Scientist: The target is the bacterial sulfurtransferase TusE: MTDAVPSAKKKLHPVVRTFGGRDVLFDNEGFFNDYEDWDEDIAGVLACESGIATLTDAHWRVIRFLREFYLGHGRAPLNKQLKKGTGMTLVELERLFPDGIKNGARRIAGLPNPKSCT

The starting nanobody, numbered sequentially, is: QVQLQESGGGLVQAGGSLRLSCAASGTLTNIVRRGWYRQAPGKERELVASIRGDGSIEYADSVKGRFTISRDNAKNTVYLQMNSLKPEDTAVYYCAVKLRLRGGRPYNVYYWGQGTQVTVSS

Predicted starting complex, target first:
């Protein structure tokens, strides 16, 4: 979801979701509240919600790059850095992640919601 | 193994105050986060206030400036002071602790109290 040109900001608030008996904090847009709570099983569930039945090696290459970049830089990569780091075009990335890079790949990889960066 | 007991809920008029208490029994080691959550009918359980293992405190935006979380380590108890209460604060309030468990792969688990009702009338 992109903010329409309207100037209204949405406030984020953490809610609890349960995954196989494990309670995890998410914000109300479906991003992890606590970076440390991410794991591969939860990533699989989020992927299914985004229309990805099975995370392939290509998906995992993107997810791994996003997480490693974030751990090293404290921020998400720019699109140029993502393309270089994965060896993929934006078209290929968007085909892999039907919800796009922000709400698909970044969310599944457990990177912070861009709206919470202030 | 860990048991949490909330107390201090009740009925209060808007603008009033309540203080919730959560006593823990059992061993609390490897604490990632402990604090307060609330759930109104038909809504998701949301974070109200918590203290992380490093001592940092987080509040939901809707309660900042009105609610204060604190702890008494000698009594193994956390508190939530709720001032300037609004009807929108009506919910069941749960105490919780998030512990990091170790095994083959570390993971975090929540332990929950049974909840205490807070009702704010206008």
């Amino acid at each position: 979801m992109t903010d329409a040109v309207p100037s209204a900001k949405k406030k984020l608030h953490p809610v609890v979701r349960t995954f196989g008996g494990r309670d995890v904090l998410f914000d109300n847009e479906g991003f992890f509240n606590d970076y440390e709570d991410w794991d591969e099983d939860i990533a699989g569930v989020l992927a299914c919600e985004s229309g990805i039945a099975t995370l392939t090696d290509a998906h995992w290459r993107v997810i791994r790059f996003l997480r490693e970049f974030y751990l090293g830089h404290g921020r998400a990569p720019l699109n140029k850095q993502l393309k270089k780091g994965t060896g993929m075009t934006l078209v290929e990335l968007e085909r892999l992640f039907p919800d796009g890079i922000k709400n698909g790949a970044r969310r599944i990889a457990g990177l912070p919601n861009p709206k919470s960066c202030t | 193994q860990v048991q949490l007991q909330e107390s201090g809920g009740g009925l209060v008029q808007a603008g009033g105050s309540l203080r919730l208490s959560c006593a823990a029994s059992g061993t609390l080691t490897n604490i990632v986060r402990r604090g307060w959550y609330r759930q109104a009918p038909g809504k998701e359980r949301e974070l109200v206030a918590s203290i992380r293992g490093d001592g940092s405190i987080e509040y939901a935006d809707s309660v900042k400036g009105r609610f204060t979380i604190s702890r008494d380590n000698a009594k193994n108890t956390v508190y939530l002071q709720m001032n300037s209460l609004k009807p929108e604060d009506t919910a069941v309030y749960y105490c919780a602790v998030k512990l990091r468990l170790r095994g083959g792969r570390p993971y975090n688990v929540y332990y929950w109290g049974q909840g205490t009702q807070v009702t704010v009338s206008s």

Colleague: All structures and binding effects here are predicted by computation, not measured.

Scientist: What does the first step, R33S with Y107L, do?

Colleague: It is predicted to improve binding. In CDR1, serine gives up arginine's packing on target L25 and salt bridge to D34. In CDR3, leucine rests against target R22, where tyrosine had no lasting contact. The nanobody's Y37 now meets target L25, and its E58 hydrogen-bonds to target N33, so shortening the arginine may let neighbors settle closer. Both changes enter the working design, though their contributions can't be separated.

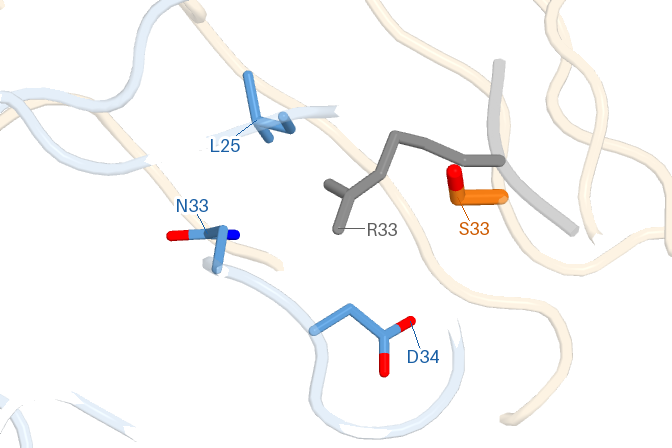
R33S near target L25, N33 and D34, with the old side chain gray, the new orange and target residues blue. Only one of the repeated predictions is pictured each time, with dashes for its possible hydrogen bonds; the text goes by what most predictions agree on, which may be fewer bonds.

Scientist: And R105L with L107I, both in CDR3?

Colleague: That pair ranks lower than the working design. Leucine cannot keep R105's salt bridge to target D41, and isoleucine, branched nearer the backbone, only grazes target R22. Either loss could matter.

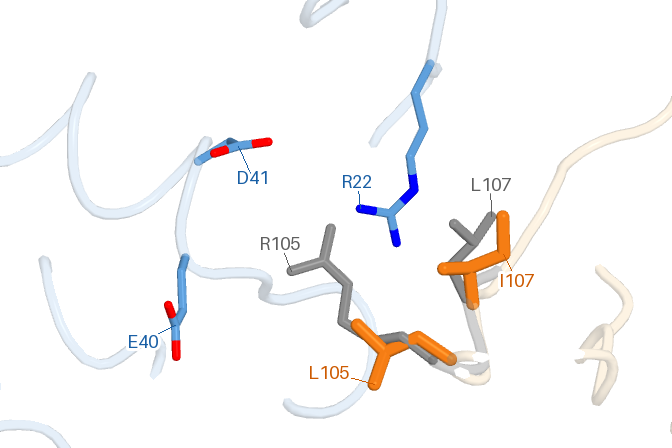
L107I and R105L with target R22, E40 and D41.

Scientist: What about R52K in CDR2 with N108E in CDR3?

Colleague: Binding is predicted to weaken sharply, and no reliable pose emerges. In the working design, R52 pairs with target D34, while N108 hydrogen-bonds to target D37 and, through backbone, R22. Lysine keeps the charge, but glutamate beside D37 plausibly brings repulsion.

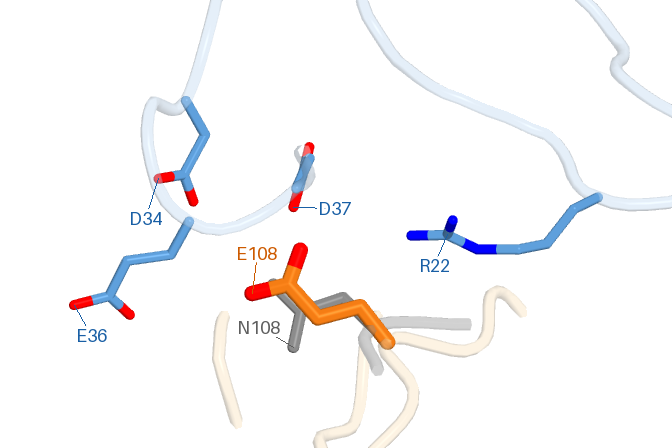
N108E laid onto the working design's pose, with target R22, D34, E36 and D37.

Scientist: How do R105Y and Y110L fare?

Colleague: They underperform in silico. Leucine at CDR3 position 110 still lies against target D23, as tyrosine does, but Y105 finds nothing to replace the salt bridge to target D41. The lost charge pair is the likelier cause.

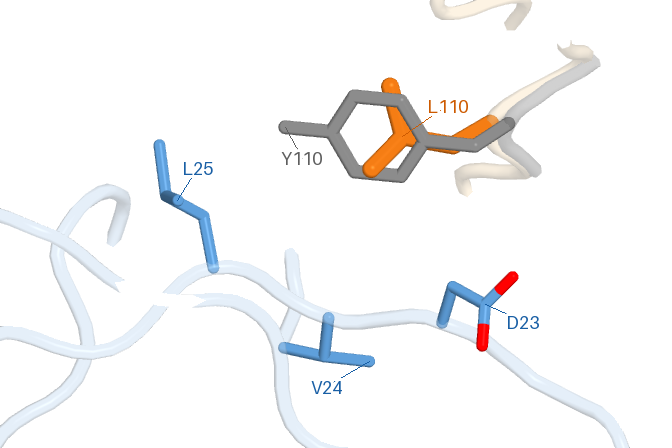
Y110L beside target D23, V24 and L25.

Scientist: Suppose we take E58Q with V109Y.

Colleague: Together they are predicted to strengthen binding. Glutamine in CDR2 keeps the hydrogen bond to target N33 while shedding a negative charge, which may suit this acidic surface. In CDR3, tyrosine reaches target R22, which valine does not, and aromatic rings pack well against arginine. Either could be responsible, and both join the working design.

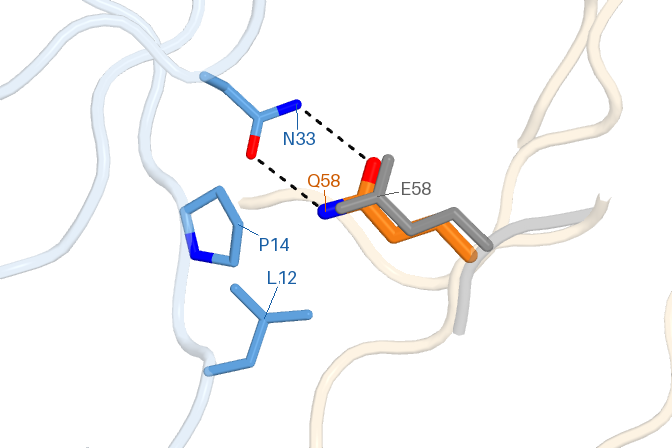
E58Q with target L12, P14 and N33.

Scientist: What happens with R100K and L107E?

Colleague: The variant ranks far lower. CDR3 position 100 only brushes target E36 with either side chain. Glutamate at 107 loses leucine's packing on target R22, despite their opposite charges, and the nanobody's R105 loses its bridge to target D41. Nearby target acids may repel the glutamate and shift the loop.

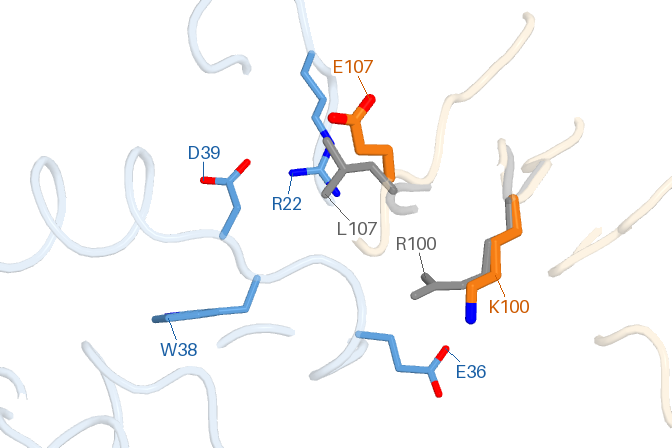
L107E and R100K with target R22, E36, W38 and D39.

Scientist: And R105Y paired with Y110M?

Colleague: That is predicted to impair binding severely, leaving no dependable pose. Tyrosine removes the charge that pairs with target D41, and flexible methionine replaces the ring against target D23. Since R105Y costs less alongside Y110L, methionine may fit worse than leucine, though the working design has changed in between.

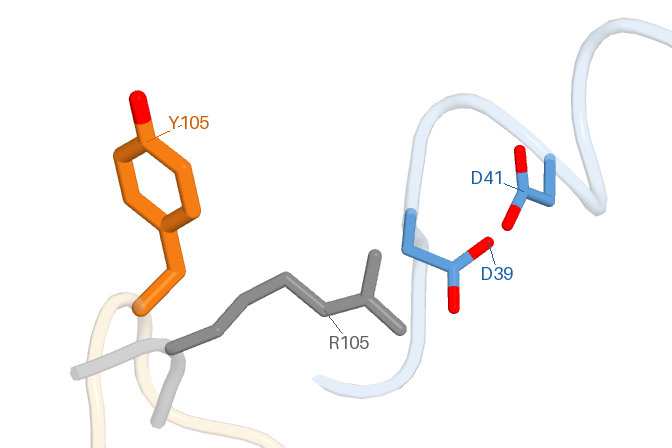
R105Y near target D39 and D41.

Scientist: What of L107Q with Y109W?

Colleague: They rank about level with the working design, which stays as it is. Glutamine preserves the packing on target R22 and adds a hydrogen bond to D39. Tryptophan also covers target R22 and extends to G21. The extra contacts bring no evident gain.

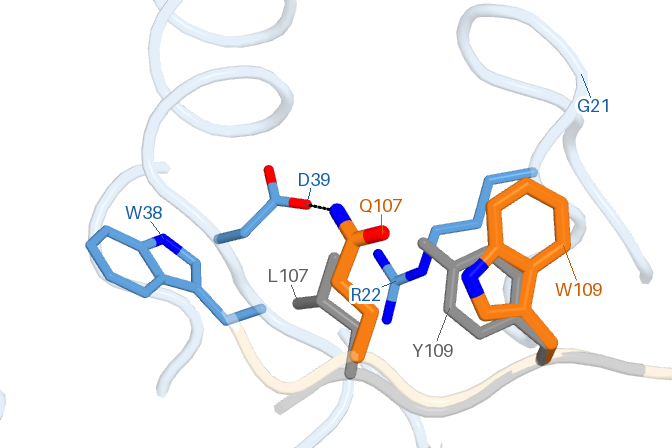
L107Q and Y109W with target G21, R22, W38 and D39.

Scientist: How about R52N with N108D?

Colleague: The pair underperforms badly in silico, with no trustworthy pose. Asparagine cannot form R52's salt bridge to target D34, and aspartate turns a hydrogen-bond donor for target D37 into a like charge. That echoes N108E, but position 52 changes in both steps, so neither isolates the acid.

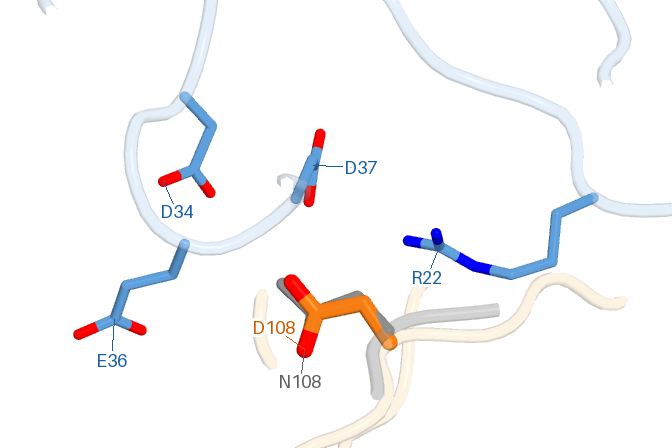
N108D laid onto the working design's pose, with target R22, D34, E36 and D37.

Scientist: And R52Y with Y110L?

Colleague: Predicted binding is essentially unchanged, so neither is kept. Tyrosine trades the salt bridge to target D34 for a hydrogen bond and packing with the same residue, while leucine maintains contact with target D23. Position 52 apparently can do without a charge if it still engages D34.

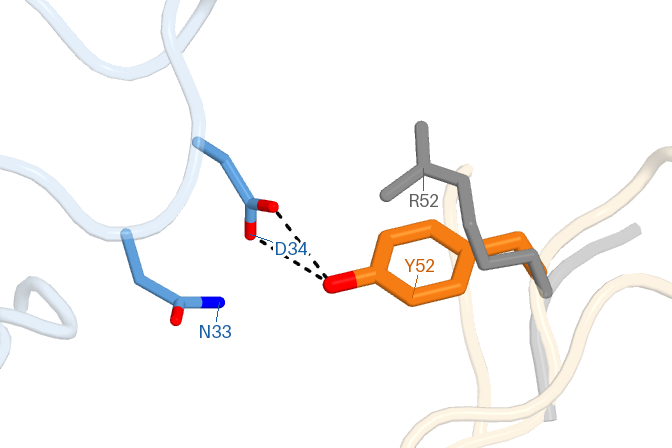
R52Y with target N33 and D34.

Scientist: What do R34M in CDR1 and R102L in CDR3 do?

Colleague: They perform about the same in silico and aren't adopted. Neither position has a lasting target contact before or after, which probably explains why these arginines can go.

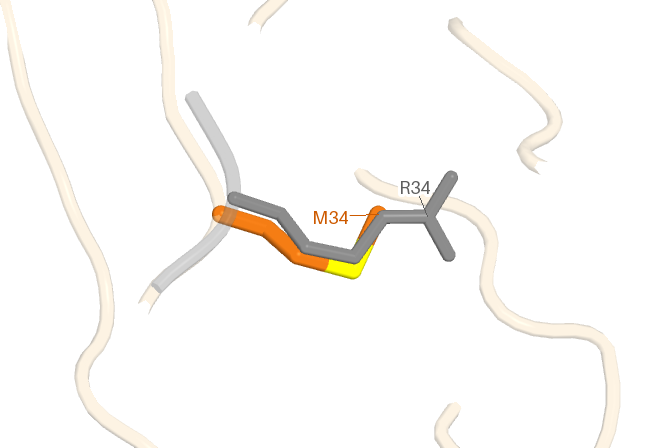
R34M, with no target residue near enough to draw.

Scientist: Take Y109M with Y110G.

Colleague: These are predicted to weaken binding greatly, and the pose becomes uncertain. They remove the rings lying against target R22 and D23. Glycine offers no side chain in return and may also loosen the loop.

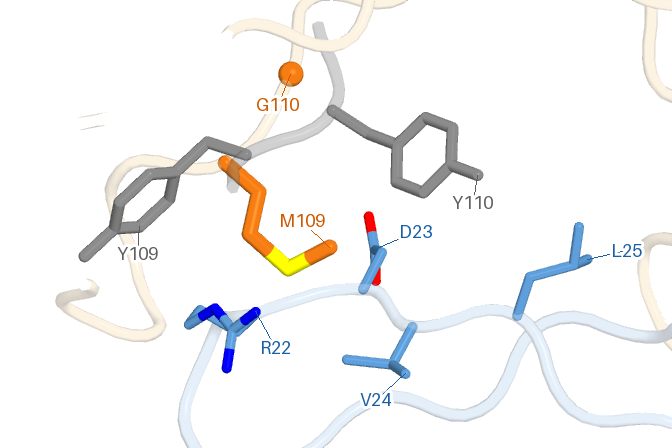
Y109M and Y110G laid onto the working design's pose, with target R22, D23, V24 and L25.

Scientist: What about R100S with Y109L?

Colleague: That design ranks much lower and has no well-defined pose. R100 only skims target E36, so losing the ring on target R22 is an obvious suspect. Yet earlier designs dock with valine at 109, and R100 changes in another poor variant, so it may matter more than its contact suggests.

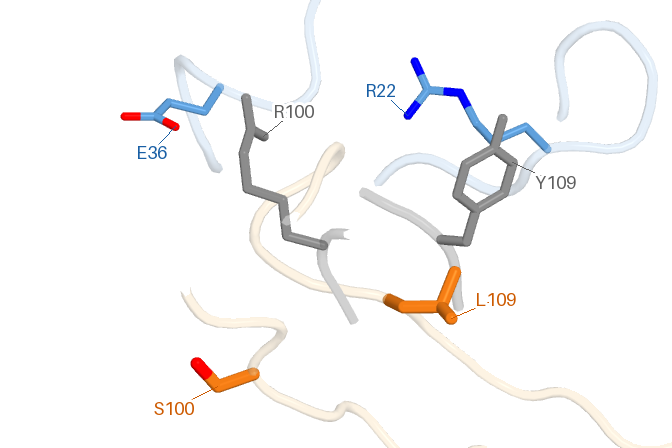
Y109L and R100S with target R22 and E36.

Scientist: And L107F with Y110N?

Colleague: They are predicted to impair binding heavily, with no convincing placement on the target. Phenylalanine may fit poorly where leucine meets target R22, and small, polar asparagine offers less packing surface for target D23. Their effects can't be disentangled.

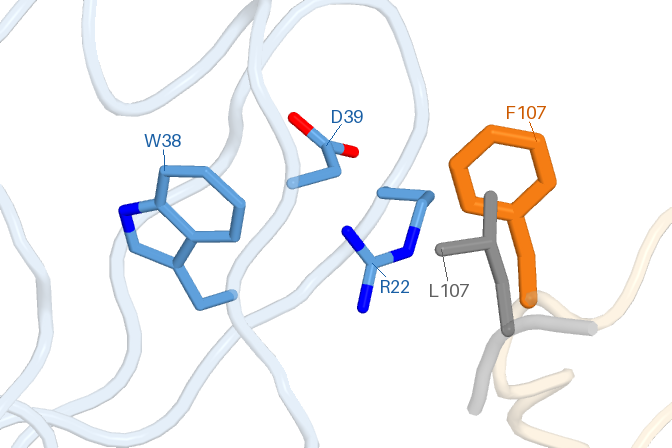
L107F laid onto the working design's pose, with target R22, W38 and D39.

Scientist: How does Q58F with R105Y turn out?

Colleague: It underperforms by a wide margin in silico. Phenylalanine exchanges the hydrogen bond to target N33 for packing on L12 and P14, and Y105 again loses target D41. The nanobody's R100 gains a salt bridge to target E36, but its R52 and Y109 let go of target D34 and R22. The new hydrophobic contact may pull the interface out of alignment.

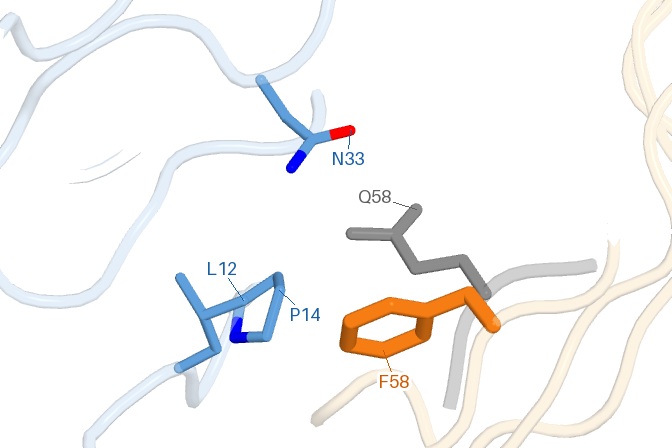
Q58F with target L12, P14 and N33.

Scientist: What about L107V with Y110R?

Colleague: Binding is predicted to weaken drastically, and no credible pose remains. Valine may be too short for target R22. Arginine might seem a match for target D23, but tyrosine's role there is packing, near hydrophobic target V24 and L25, where a charge could be unwelcome.

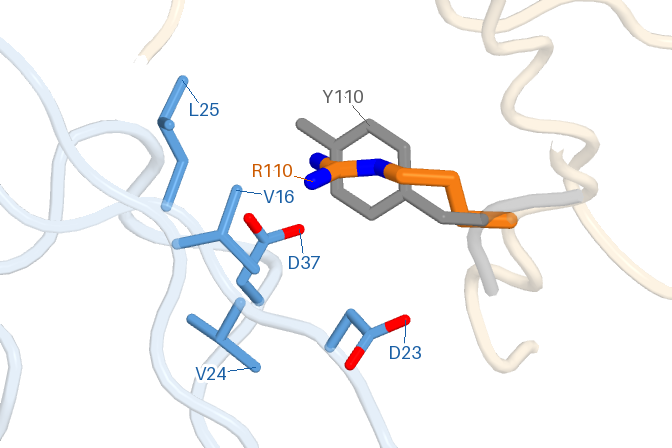
Y110R laid onto the working design's pose, with target V16, D23, V24, L25 and D37.

Scientist: And K98N with L107Y?

Colleague: This ranks far lower too, without a reliable pose. K98 in CDR3 bridges target D34 and D37, which short, neutral asparagine is unlikely to do. Position 107 also reverts from leucine, which packs on target R22, to the starting tyrosine. The starting design docks with that tyrosine, making the lost lysine the stronger suspect.

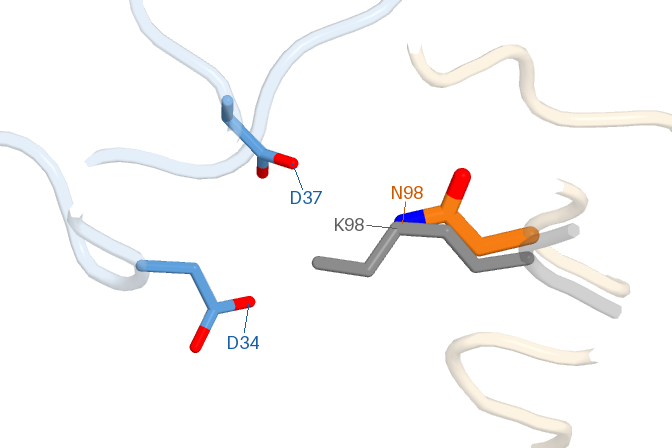
K98N with target D34 and D37.

Scientist: Which design is best overall?

Colleague: The working design carrying R33S, E58Q, Y107L and V109Y. It ranks far above the start, with a confidently predicted interface: QVQLQESGGGLVQAGGSLRLSCAASGTLTNIVSRGWYRQAPGKERELVASIRGDGSIQYADSVKGRFTISRDNAKNTVYLQMNSLKPEDTAVYYCAVKLRLRGGRPLNYYYWGQGTQVTVSS

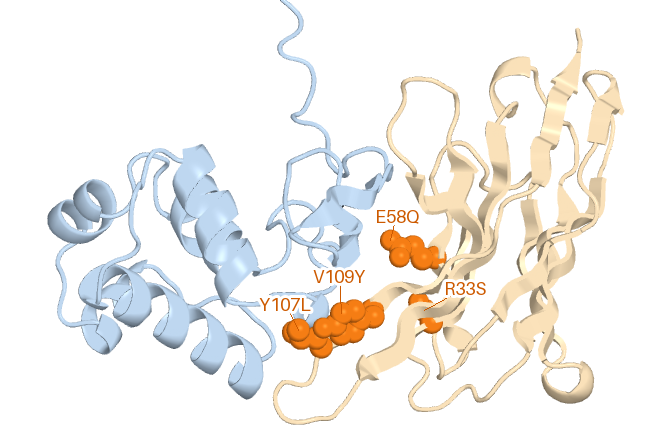
The final complex, with the target pale blue, the nanobody pale orange and changed side chains as orange spheres.

Scientist: So what does this target want from a binder?

Colleague: The predictions favor positive or hydrogen-bonding partners for its acidic patch: nanobody K98 for target D34 and D37, R105 for D41, N108 for D37, and arginine or tyrosine at 52 for D34. Nanobody Q58 supplies a neutral partner for target N33, in a design with small serine at 33.

They also favor CDR3 packing on target R22 and D23, with leucine or glutamine at 107, tyrosine or tryptophan at 109, and tyrosine or leucine at 110. The framework carries the rest, though it is never varied here. Nanobody R45, L47 and D61 make backbone hydrogen bonds to target V16, P14 and L12, while its Y37, E44 and W112 rest on target L25, V15 and V16.

Since changes always come in pairs, the warnings are inferences. The predictions disfavor acids at nanobody positions 107 and 108, losing the charge at 98 or 105, replacing R100, phenylalanine at 58, and tiny, polar or charged side chains at 110.